Changing a minibinder against a histidine phosphatase family protein

The target is a histidine phosphatase family protein.

Target sequence: MSTTFFLVRHAIKAKAIGDVPITSIGVQQAQLTARYFHDFPITAIFSSPLRRAKETADYIALETKSTINVNSRLRERANWGDLPGQTFDEFVAMWERCTCEPEYKPPVGDSAKQVGVRLSSLLTELAKKHPVHSNIVIVTHGGLITDFLVNTLPKNQLDVWHPNFVAVQSKLVPECSITTLIYESGKFKITDFASVEHLKHHTANVNDTKTYKSI

Starting binder sequence: RLMTEEELEEFLDELKENMEKGEAEYVASLISYAYVGELLSDEAKEKAKAEFADDISEDDYIYHFYG

Structure prediction before any mutation:
């Protein structure tokens, strides 16, 4: 009896401090990502409360005729703008310290360990709450995804997907990538990590449809 | 693994096409993740960043990793 989770990192965001929208190219990414889910029976969509994640999730919900459930446990480990006066270089340094020291709690935000635990707890609850064979879409952030994976799965399983995964984790999850997990009998398994294959296709009009994927 | 010669040529063409459209943020994203994925030789990495150095700063590349 399994549950499938699709962990989607939000689309490309505006380059600015704070709770920023996705860009015009981010909208295109979100539309391609939504198209990927068109043919799945989607049970539920959950989103981080940050604007970039909600905006990405809106495209998926529209395409799949679903609604979005906002959940604060899906928020990024820390957001640039939450700590007054923090420069981007200071934010990056703080972020990398969180990565290297999983129990380090930043001045604003959560430790990597806390972040991993809150996602693991949420996904376990969702698996119990929804019917068997449910497909659940989770629109969230790169740090949350890697903190969960590092906290939950053994290093040798992670290294199958990328050598030295733990050390370079901050750089492994592109915007609008899809990490697919199967949850069964209390255990998570990655079946696909940070896939961007859906972003390589154009499906904007009749001409694109006529080309067919197999060509 | 490194891109094949054909994959690299297609990648570089995509970068140029998107820069002509003014999509510097997207170009930075593509280079950033190809760089980390070790899909580019050291020479190709340097060439790709140098090609767009007037339009894309180092902070623009790393911005994609955090948040």
């Amino acid at each position: 009896m399994s549950t499938t989770f699709f962990l989607v990192r939000h689309a490309i965001k505006a380059k600015a401090i704070g709770d920023v929208p996705i860009t015009s190219i981010g909208v295109q990414q979100a539309q391609l990502t939504a198209r990927y889910f068109h043919d799945f029976p989607i049970t539920a969509i959950f989103s981080s409360p940050l604007r970039r994640a909600k905006e990405t999730a809106d495209y998926i919900a529209l395409e799949t005729k679903s609604t979005i459930n906002v959940n604060s446990r899906l928020r990024e480990r820390a957001n640039w703008g939450d700590l007054p006066g923090q420069t981007f270089d200071e934010f990056v340094a703080m972020w990398e310290r969180c990565t290297c020291e999983p129990e380090y709690k930043p001045p604003v935000g959560d430790s990597a360990k806390q972040v991993g635990v809150r996602l693991s707890s949420l996904l376990t609850e969702l698996a119990k709450k929804h019917p068997v064979h449910s497909n659940i879409v989770i629109v969230t952030h790169g740090g949350l995804i890697t903190d969960f994976l590092v906290n939950t799965l053994p290093k040798n399983q992670l290294d199958v997907w990328h050598p030295n995964f733990v050390a370079v984790q901050s750089k492994l999850v592109p915007e609008c990538s899809i990490t697919t997990l199967i949850y069964e009998s209390g255990k998570f398994k990655i079946t696909d990590f940070a896939s961007v294959e859906h972003l390589k296709h154009h499906t904007a009009n009749v001409n694109d449809t006529k080309t067919y994927k197999s060509i | 693994r490194l891109m094949t010669e054909e994959e690299l040529e297609e990648f570089l063409d995509e970068l140029k096409e998107n820069m002509e459209k003014g999509e510097a943020e997207y170009v930075a994203s593509l280079i950033s993740y190809a760089y980390v994925g070790e899909l580019l030789s050291d020479e190709a990495k340097e060439k790709a960043k140098a090609e767009f150095a007037d339009d894309i700063s180092e902070d623009d590349y790393i911005y994609h990793f955090y948040g």

All structures and outcomes described here are computed predictions rather than measurements, and real binding may differ.

1. The first round makes Y33F, V36T, F65H and Y66H in the starting binder, the initial reference. Y33 hydrogen-bonds to target R9, V36 and F65 rest against target K171, and Y66 contacts target K13, V92, W95 and E96. The predicted hold on the target is far looser. The variant cannot be placed reliably, so the cause is uncertain, though losing two tyrosine hydroxyls and some nonpolar surface may contribute.

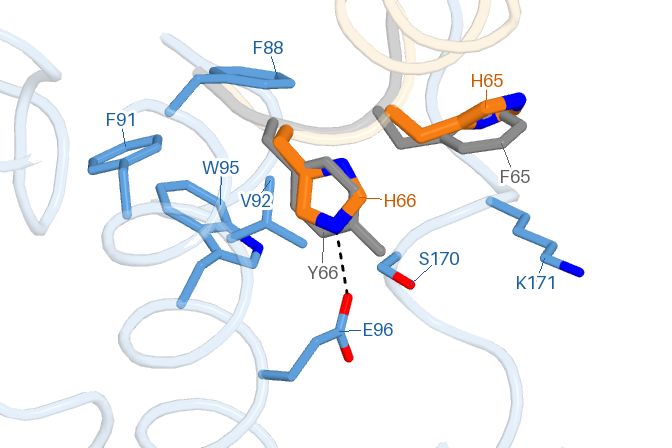
Binder changes Y66H and F65H near target W95, E96 and K171, with old side chains gray, new ones orange and target residues blue. The close-ups each come from a single predicted structure, whose polar contacts are dashed; the discussion ignores those that don't recur across predictions.

2. The changes are E25D, Y33T, D59E and G67N. E25 grazes target K15, Y33 contacts target R9, V173 and P174, D59 lies near the like-charged target D89, and the G67 backbone hydrogen-bonds to target H10. The set is predicted to be unfavorable for binding. The pose shifts: E59 meets target F88 and N67 adds target R9 and K13, but T33 keeps only P174. Threonine may be too short to replace the ring.

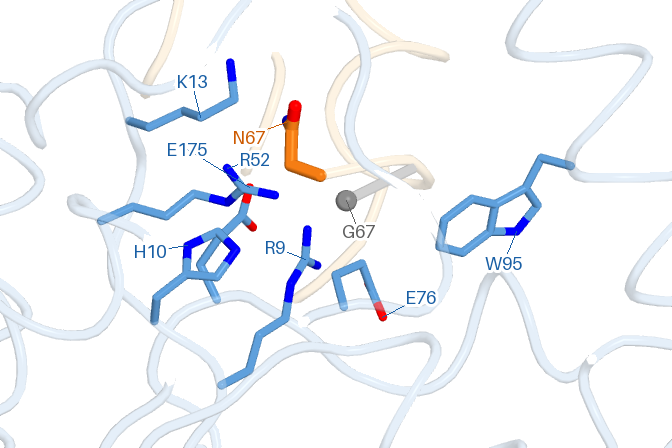
Binder change G67N with target R9, H10 and K13.

3. This round combines N18D, at a helix 1 position with no steady target contact, and V36A, where the helix 2 valine leans on target K171. The variant is predicted to outperform the reference and replaces it, carrying both changes forward. A36 still meets K171 and D18 has no steady partner, so the contacts do not explain the gain.

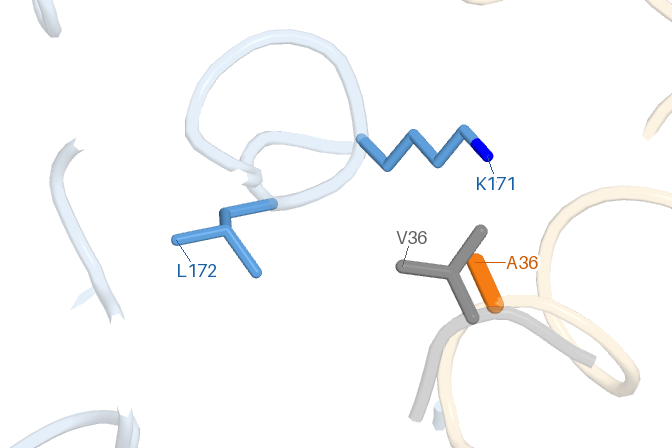
Binder change V36A with target K171 and L172.

4. Next come E38D and H64F. Loop residue E38 has no lasting contact, while H64 in helix 4 touches target I12 and hydrogen-bonds to target E175 and, through its backbone, R9. The binding prediction is a large loss. F64 keeps these neighbors but cannot hydrogen-bond to E175, and binder Y66 and G67 lose backbone bonds to target K13 and R9, respectively. Depriving E175 of a polar partner may be part of the cost.

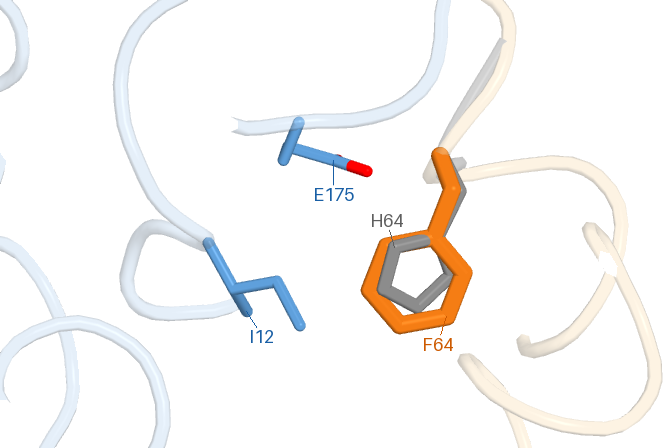
Binder change H64F with target I12 and E175.

5. E14A changes a helix 1 residue without a steady partner, and I62R changes a helix 4 residue lying against target F88. The pair is predicted to make a much poorer binder. A14 brushes target T203, and R62 trades F88 for a salt bridge to target D89. Binder D59 also leaves F88, suggesting that an ion pair does not repay uncovering this aromatic ring.

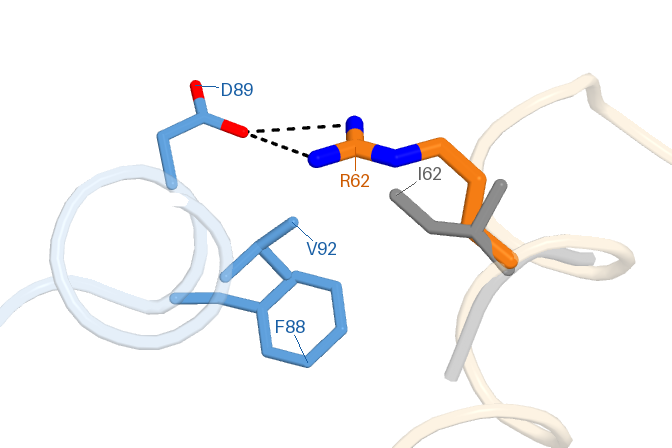
Binder change I62R with target F88, D89 and V92.

6. The changes are D18A, Y33F, A36V and S57D. D18 has no regular contact, Y33 hydrogen-bonds to target R9, A36 meets target K171, and S57 skims target K15. The modelled grip is far looser, and no dependable pose emerges. Phenylalanine lacks the hydroxyl for the R9 bond, and two changes overwrite those of round 3, but their effects cannot be separated.

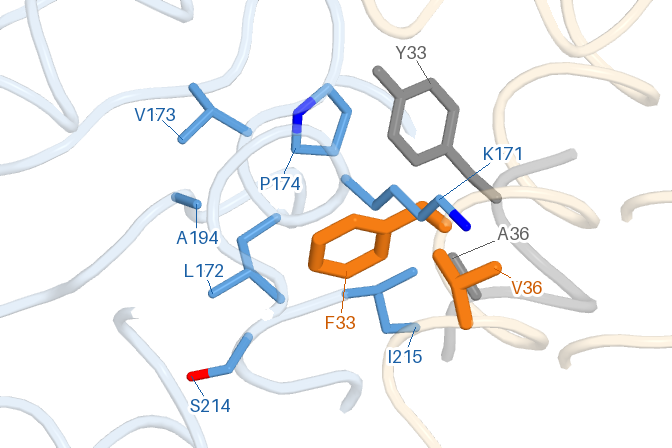
Binder changes Y33F and A36V with target K171, V173 and P174.

7. F11Q in helix 1 and G37S in helix 2 alter residues that make no steady contact with the target. The pair is predicted to be strongly unfavorable for binding. The variant's placement is uncertain, leaving no contacts to interpret. A large nonpolar residue and a glycine may both matter to the binder's own fold.

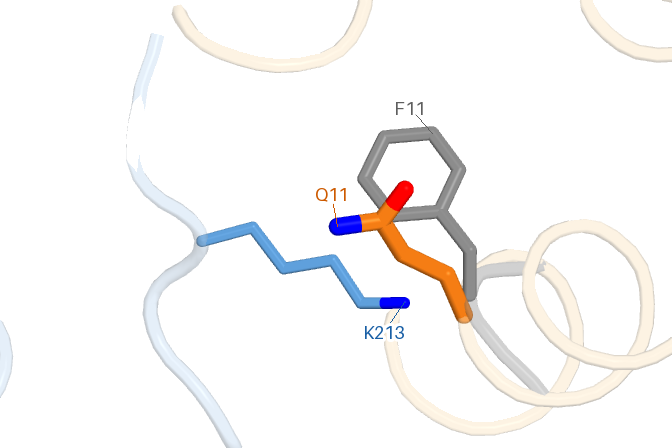
Binder change F11Q, overlaid on the reference pose, with target K213.

8. This round makes S29Y, L30R, Y33R and E38D. S29 only grazes target I12 and E175, L30 grazes target I215, Y33 contacts target R9, V173 and P174, and E38 has no steady partner. The variant is predicted to outperform the reference, and all four changes are carried forward. Y29 lies against I12 and hydrogen-bonds to target Q29 and E175, while binder H64 gives up I12 and E175. R33 keeps P174 and bonds to the backbone of target K171, despite the nearby positive charge of R9. R30 and D38 make only glancing contacts. The longer reach of Y29 plausibly helps, though no change is isolated.

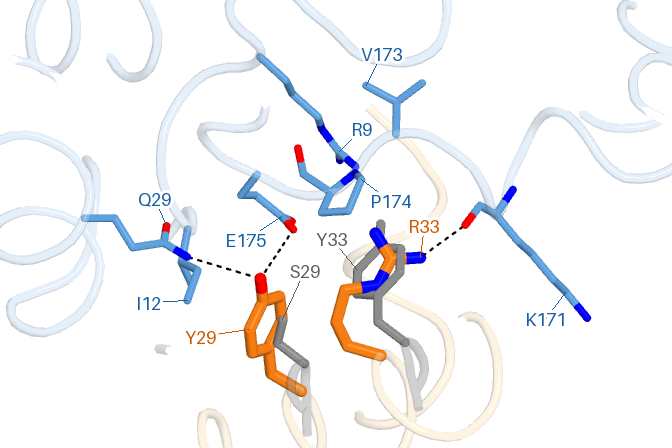
Binder changes Y33R and S29Y with target I12, Q29, K171, P174 and E175.

9. The changes are Y29D, A48L, I62D and H64S. Y29 contacts target I12, Q29 and E175, A48 has no steady contact, I62 covers target F88, and the H64 backbone bonds to target R9. The predicted result is a large loss, with no trustworthy pose. The aspartates remove nonpolar surface and may be repelled by target E175 and D89.

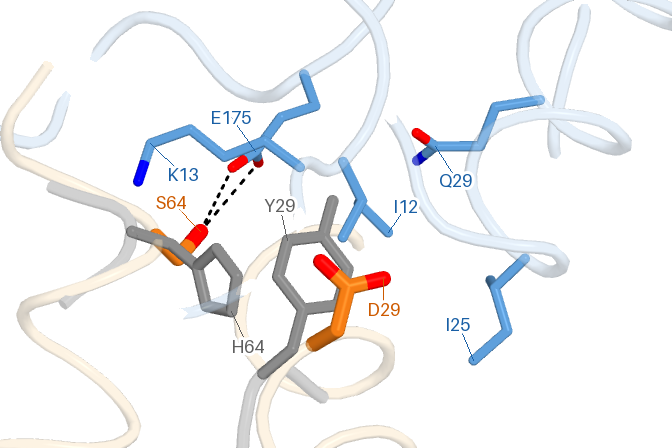
Binder changes Y29D and H64S with target I12, Q29 and E175.

10. L8I alters a helix 1 residue with no lasting target contact, and I62K replaces the isoleucine against target F88. Compared with the reference, the variant is predicted to be a poorer binder. Neither new side chain holds a contact, and binder Y66 loses target F91 and its backbone bond to target K13. Reduced nonpolar contact around F88 is a likely cause.

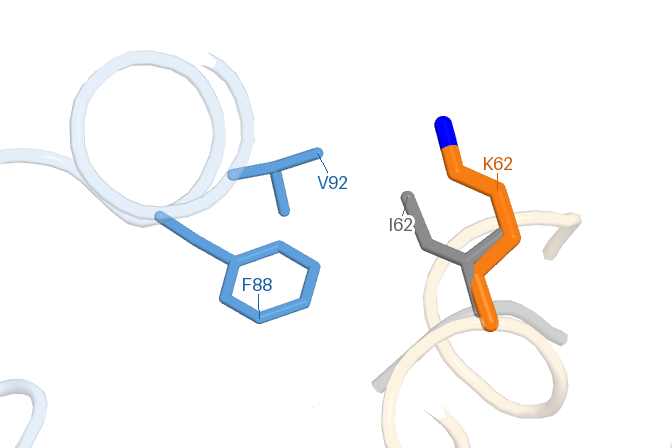
Binder change I62K with target F88 and V92.

11. Y35K in helix 2 is paired with S41D in the following loop, and neither original residue steadily touches the target. The expected hold is far looser. No reliable arrangement is found, so contacts offer no explanation. The new charges may disturb the structure that supports the binding face.

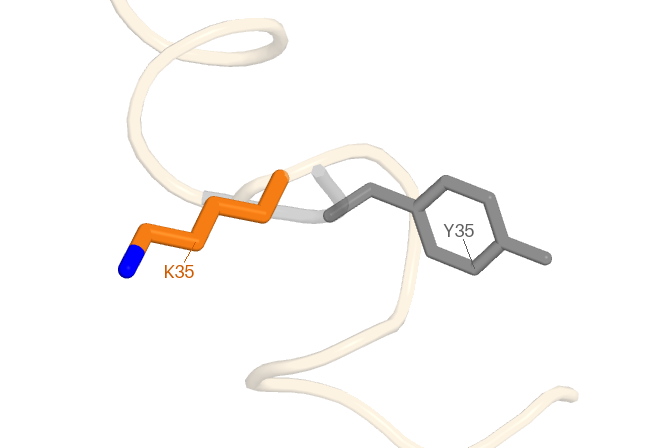
Binder change Y35K, overlaid on the reference pose, with no target residue near enough to draw.

12. The changes are R33N and F65A. R33 touches target P174 and bonds to the backbone of target K171, against which F65 also rests. The pair is computed to be highly unfavorable for binding. N33 scarcely reaches P174, and A65 meets target S170 instead of K171. Both side chains are probably too short to hold this stretch of the target.

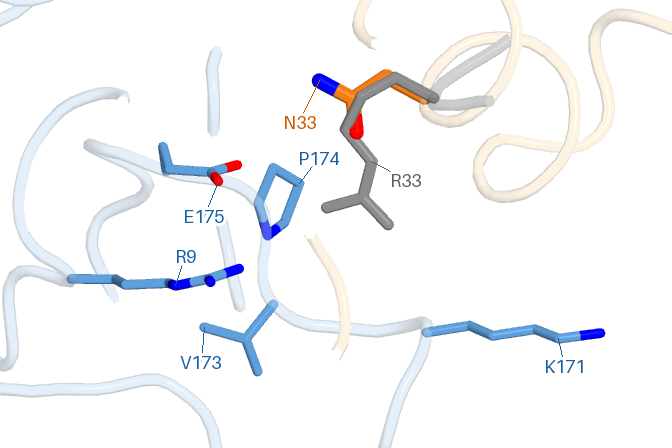
Binder change R33N with target R9, K171 and P174.

13. This round makes Y26L, Y29N, A36E and Y66L. Y26 touches target I12 and I25, Y29 bonds to target Q29 and E175, A36 grazes target K171, and the Y66 side chain meets target F91, V92, W95 and E96. The variant is predicted to underperform the reference. E36 gains a salt bridge to K171, but L26 loses I12, N29 loses Q29, and L66 loses V92 and E96 while reaching target F88. The new contacts apparently do not make up for three tyrosines.

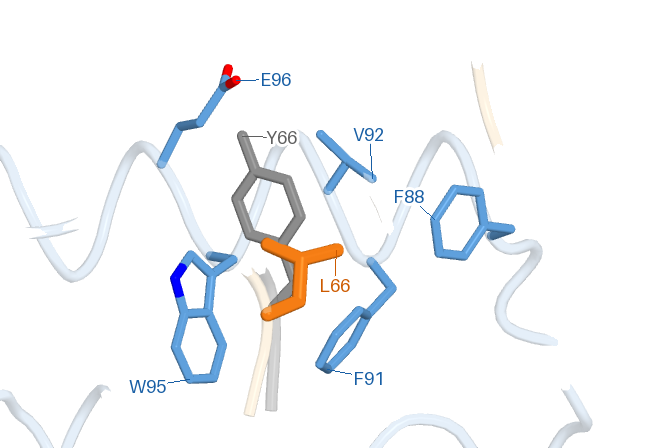
Binder change Y66L with target F88, F91, V92, W95 and E96.

14. Next are S32F, E46Q, I62L and G67S. S32 and E46 lack steady contacts, I62 meets target F88, and the backbone of the terminal G67 bonds to target R9, H10 and K13. The binding prediction is a large loss. L62 retains F88 and S67 forms new hydrogen bonds, but binder D59 loses F88, and binder Y63 loses its packing against K13 and its bond to target A14. Altered shapes at 62 or 67 may unsettle these neighbors.

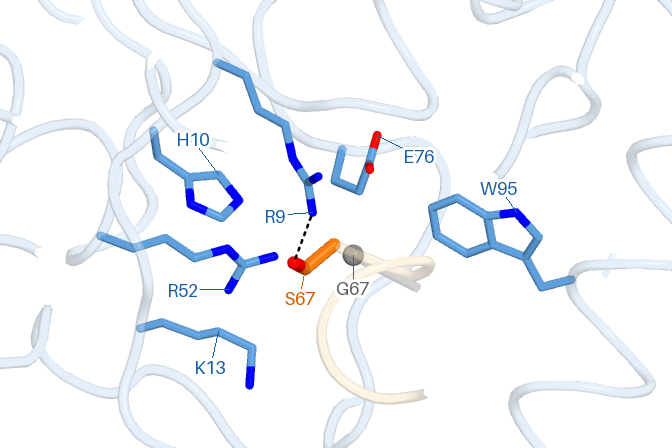
Binder change G67S with target R9, H10 and K13.

15. I62E and H64Q both fall in helix 4, where I62 lies against target F88 and the H64 backbone bonds to target R9. The pair is expected to leave a poorer binder than the reference. Q64 keeps that bond and adds one to the backbone of target K13, whereas E62 hardly reaches F88. Weaker nonpolar contact again seems the likelier cause.

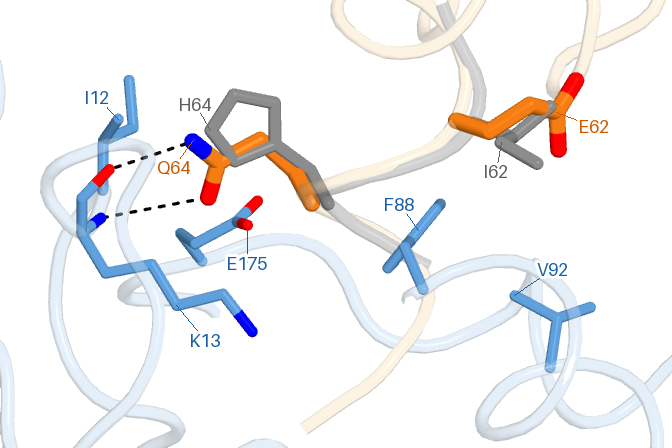
Binder changes H64Q and I62E with target K13, F88 and E175.

16. The changes are R30I, R33K, D60I and F65L. R30 brushes target K213, R33 contacts target K171 and P174, D60 forms a salt bridge with target K15, and F65 rests on K171. The predicted hold is much looser, and the binder's position is unresolved. Isoleucine cannot keep the salt bridge, but any of the four changes could contribute.

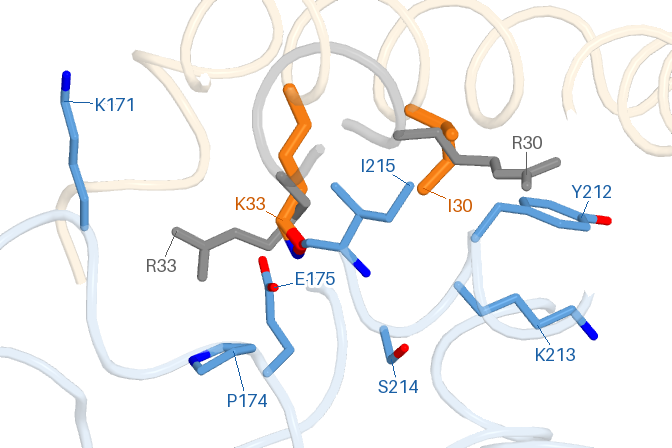
Binder changes R33K and R30I with target K171, P174 and K213.

17. S32A, at a helix 2 position without a steady contact, accompanies H64F, where the histidine's backbone bonds to target R9. The pair is predicted to be about neutral for binding, and the reference stays. F64 keeps the bond and touches target I12 and E175. The contrast with round 4 may arise because binder Y29 now supplies the hydrogen bond to E175, although the accompanying change also differs.

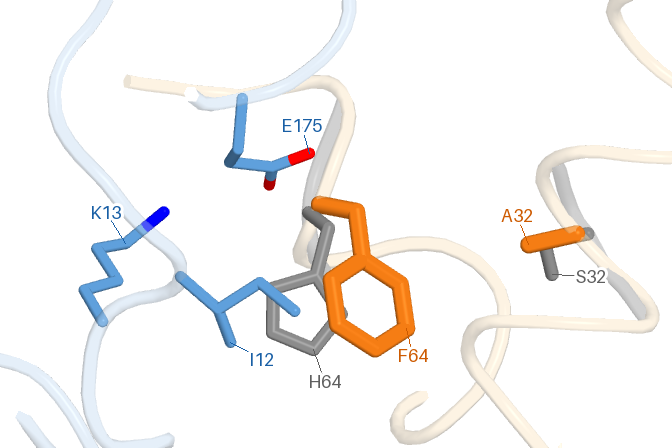
Binder changes H64F and S32A with target I12, K13 and E175.

18. S32A is now combined with I62K. S32 has no regular partner, and I62 sits against target F88. The variant is predicted to underperform the reference. K62 does touch F88 here, yet binder Y66 loses target K13 and F91, as in round 10, and binder G67 loses target H10. Lysine may reach the ring without seating the end of the chain as isoleucine does.

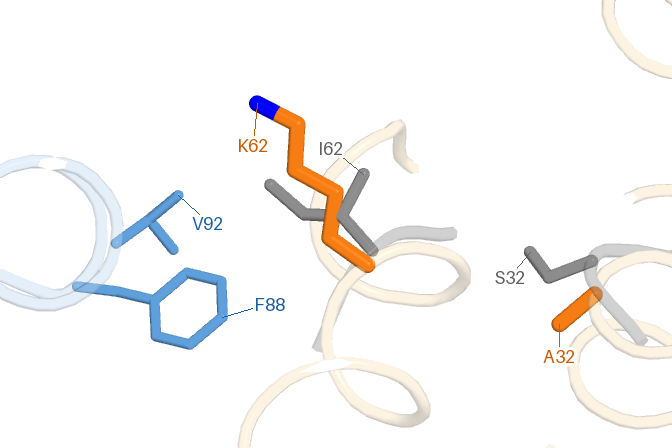
Binder changes I62K and S32A with target F88 and V92.

The best design is the reference from round 8, which carries N18D, S29Y, L30R, Y33R, V36A and E38D. It is predicted to bind far better than the starting design, and its interface is modelled with confidence.

Final binder sequence: RLMTEEELEEFLDELKEDMEKGEAEYVAYRISRAYAGDLLSDEAKEKAKAEFADDISEDDYIYHFYG

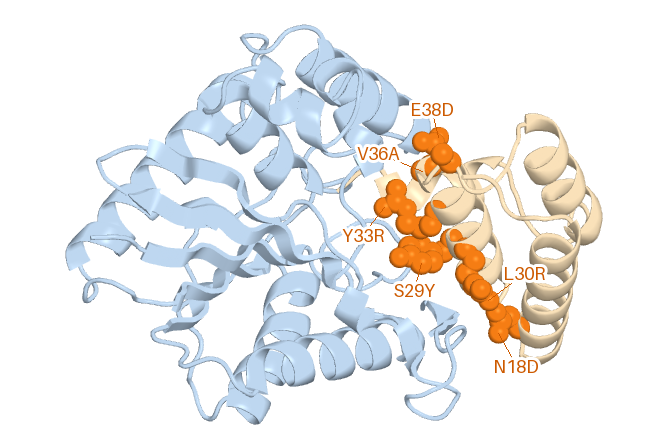
The final complex, with the target pale blue, the binder pale orange and side chains that differ from the start as orange spheres.

The predictions favor a binder that engages this target through helix 2, helix 4 and the chain's end, though changes were always tested in groups. On helix 2, they favor large side chains that combine packing with hydrogen bonding. Y26 covers target I12 and I25, Y29 reaches target Q29 and E175, and R33 spans target P174 and the K171 backbone. Alanine suffices at binder position 36.

On helix 4 and beyond, they favor an acidic D60 opposite target K15, a nonpolar I62 against target F88, and aromatic residues at 63, 65 and 66. Y63 lies among target K13 to A16, W80 and F88, F65 rests on target K171, and Y66 fits against target F91, V92 and W95 while bonding to E96. A terminal glycine offers its backbone to target R9, H10 and K13. Binder position 64 appears to accept phenylalanine once target E175 has another hydrogen-bond partner.

The predictions disfavor designs with a charge at binder position 62, shorter side chains at 29, 33, 65 or 66, or a side chain added at 67. They also suggest care with binder residues such as F11, Y35, G37 and S41, which have no steady target contact but may support the fold.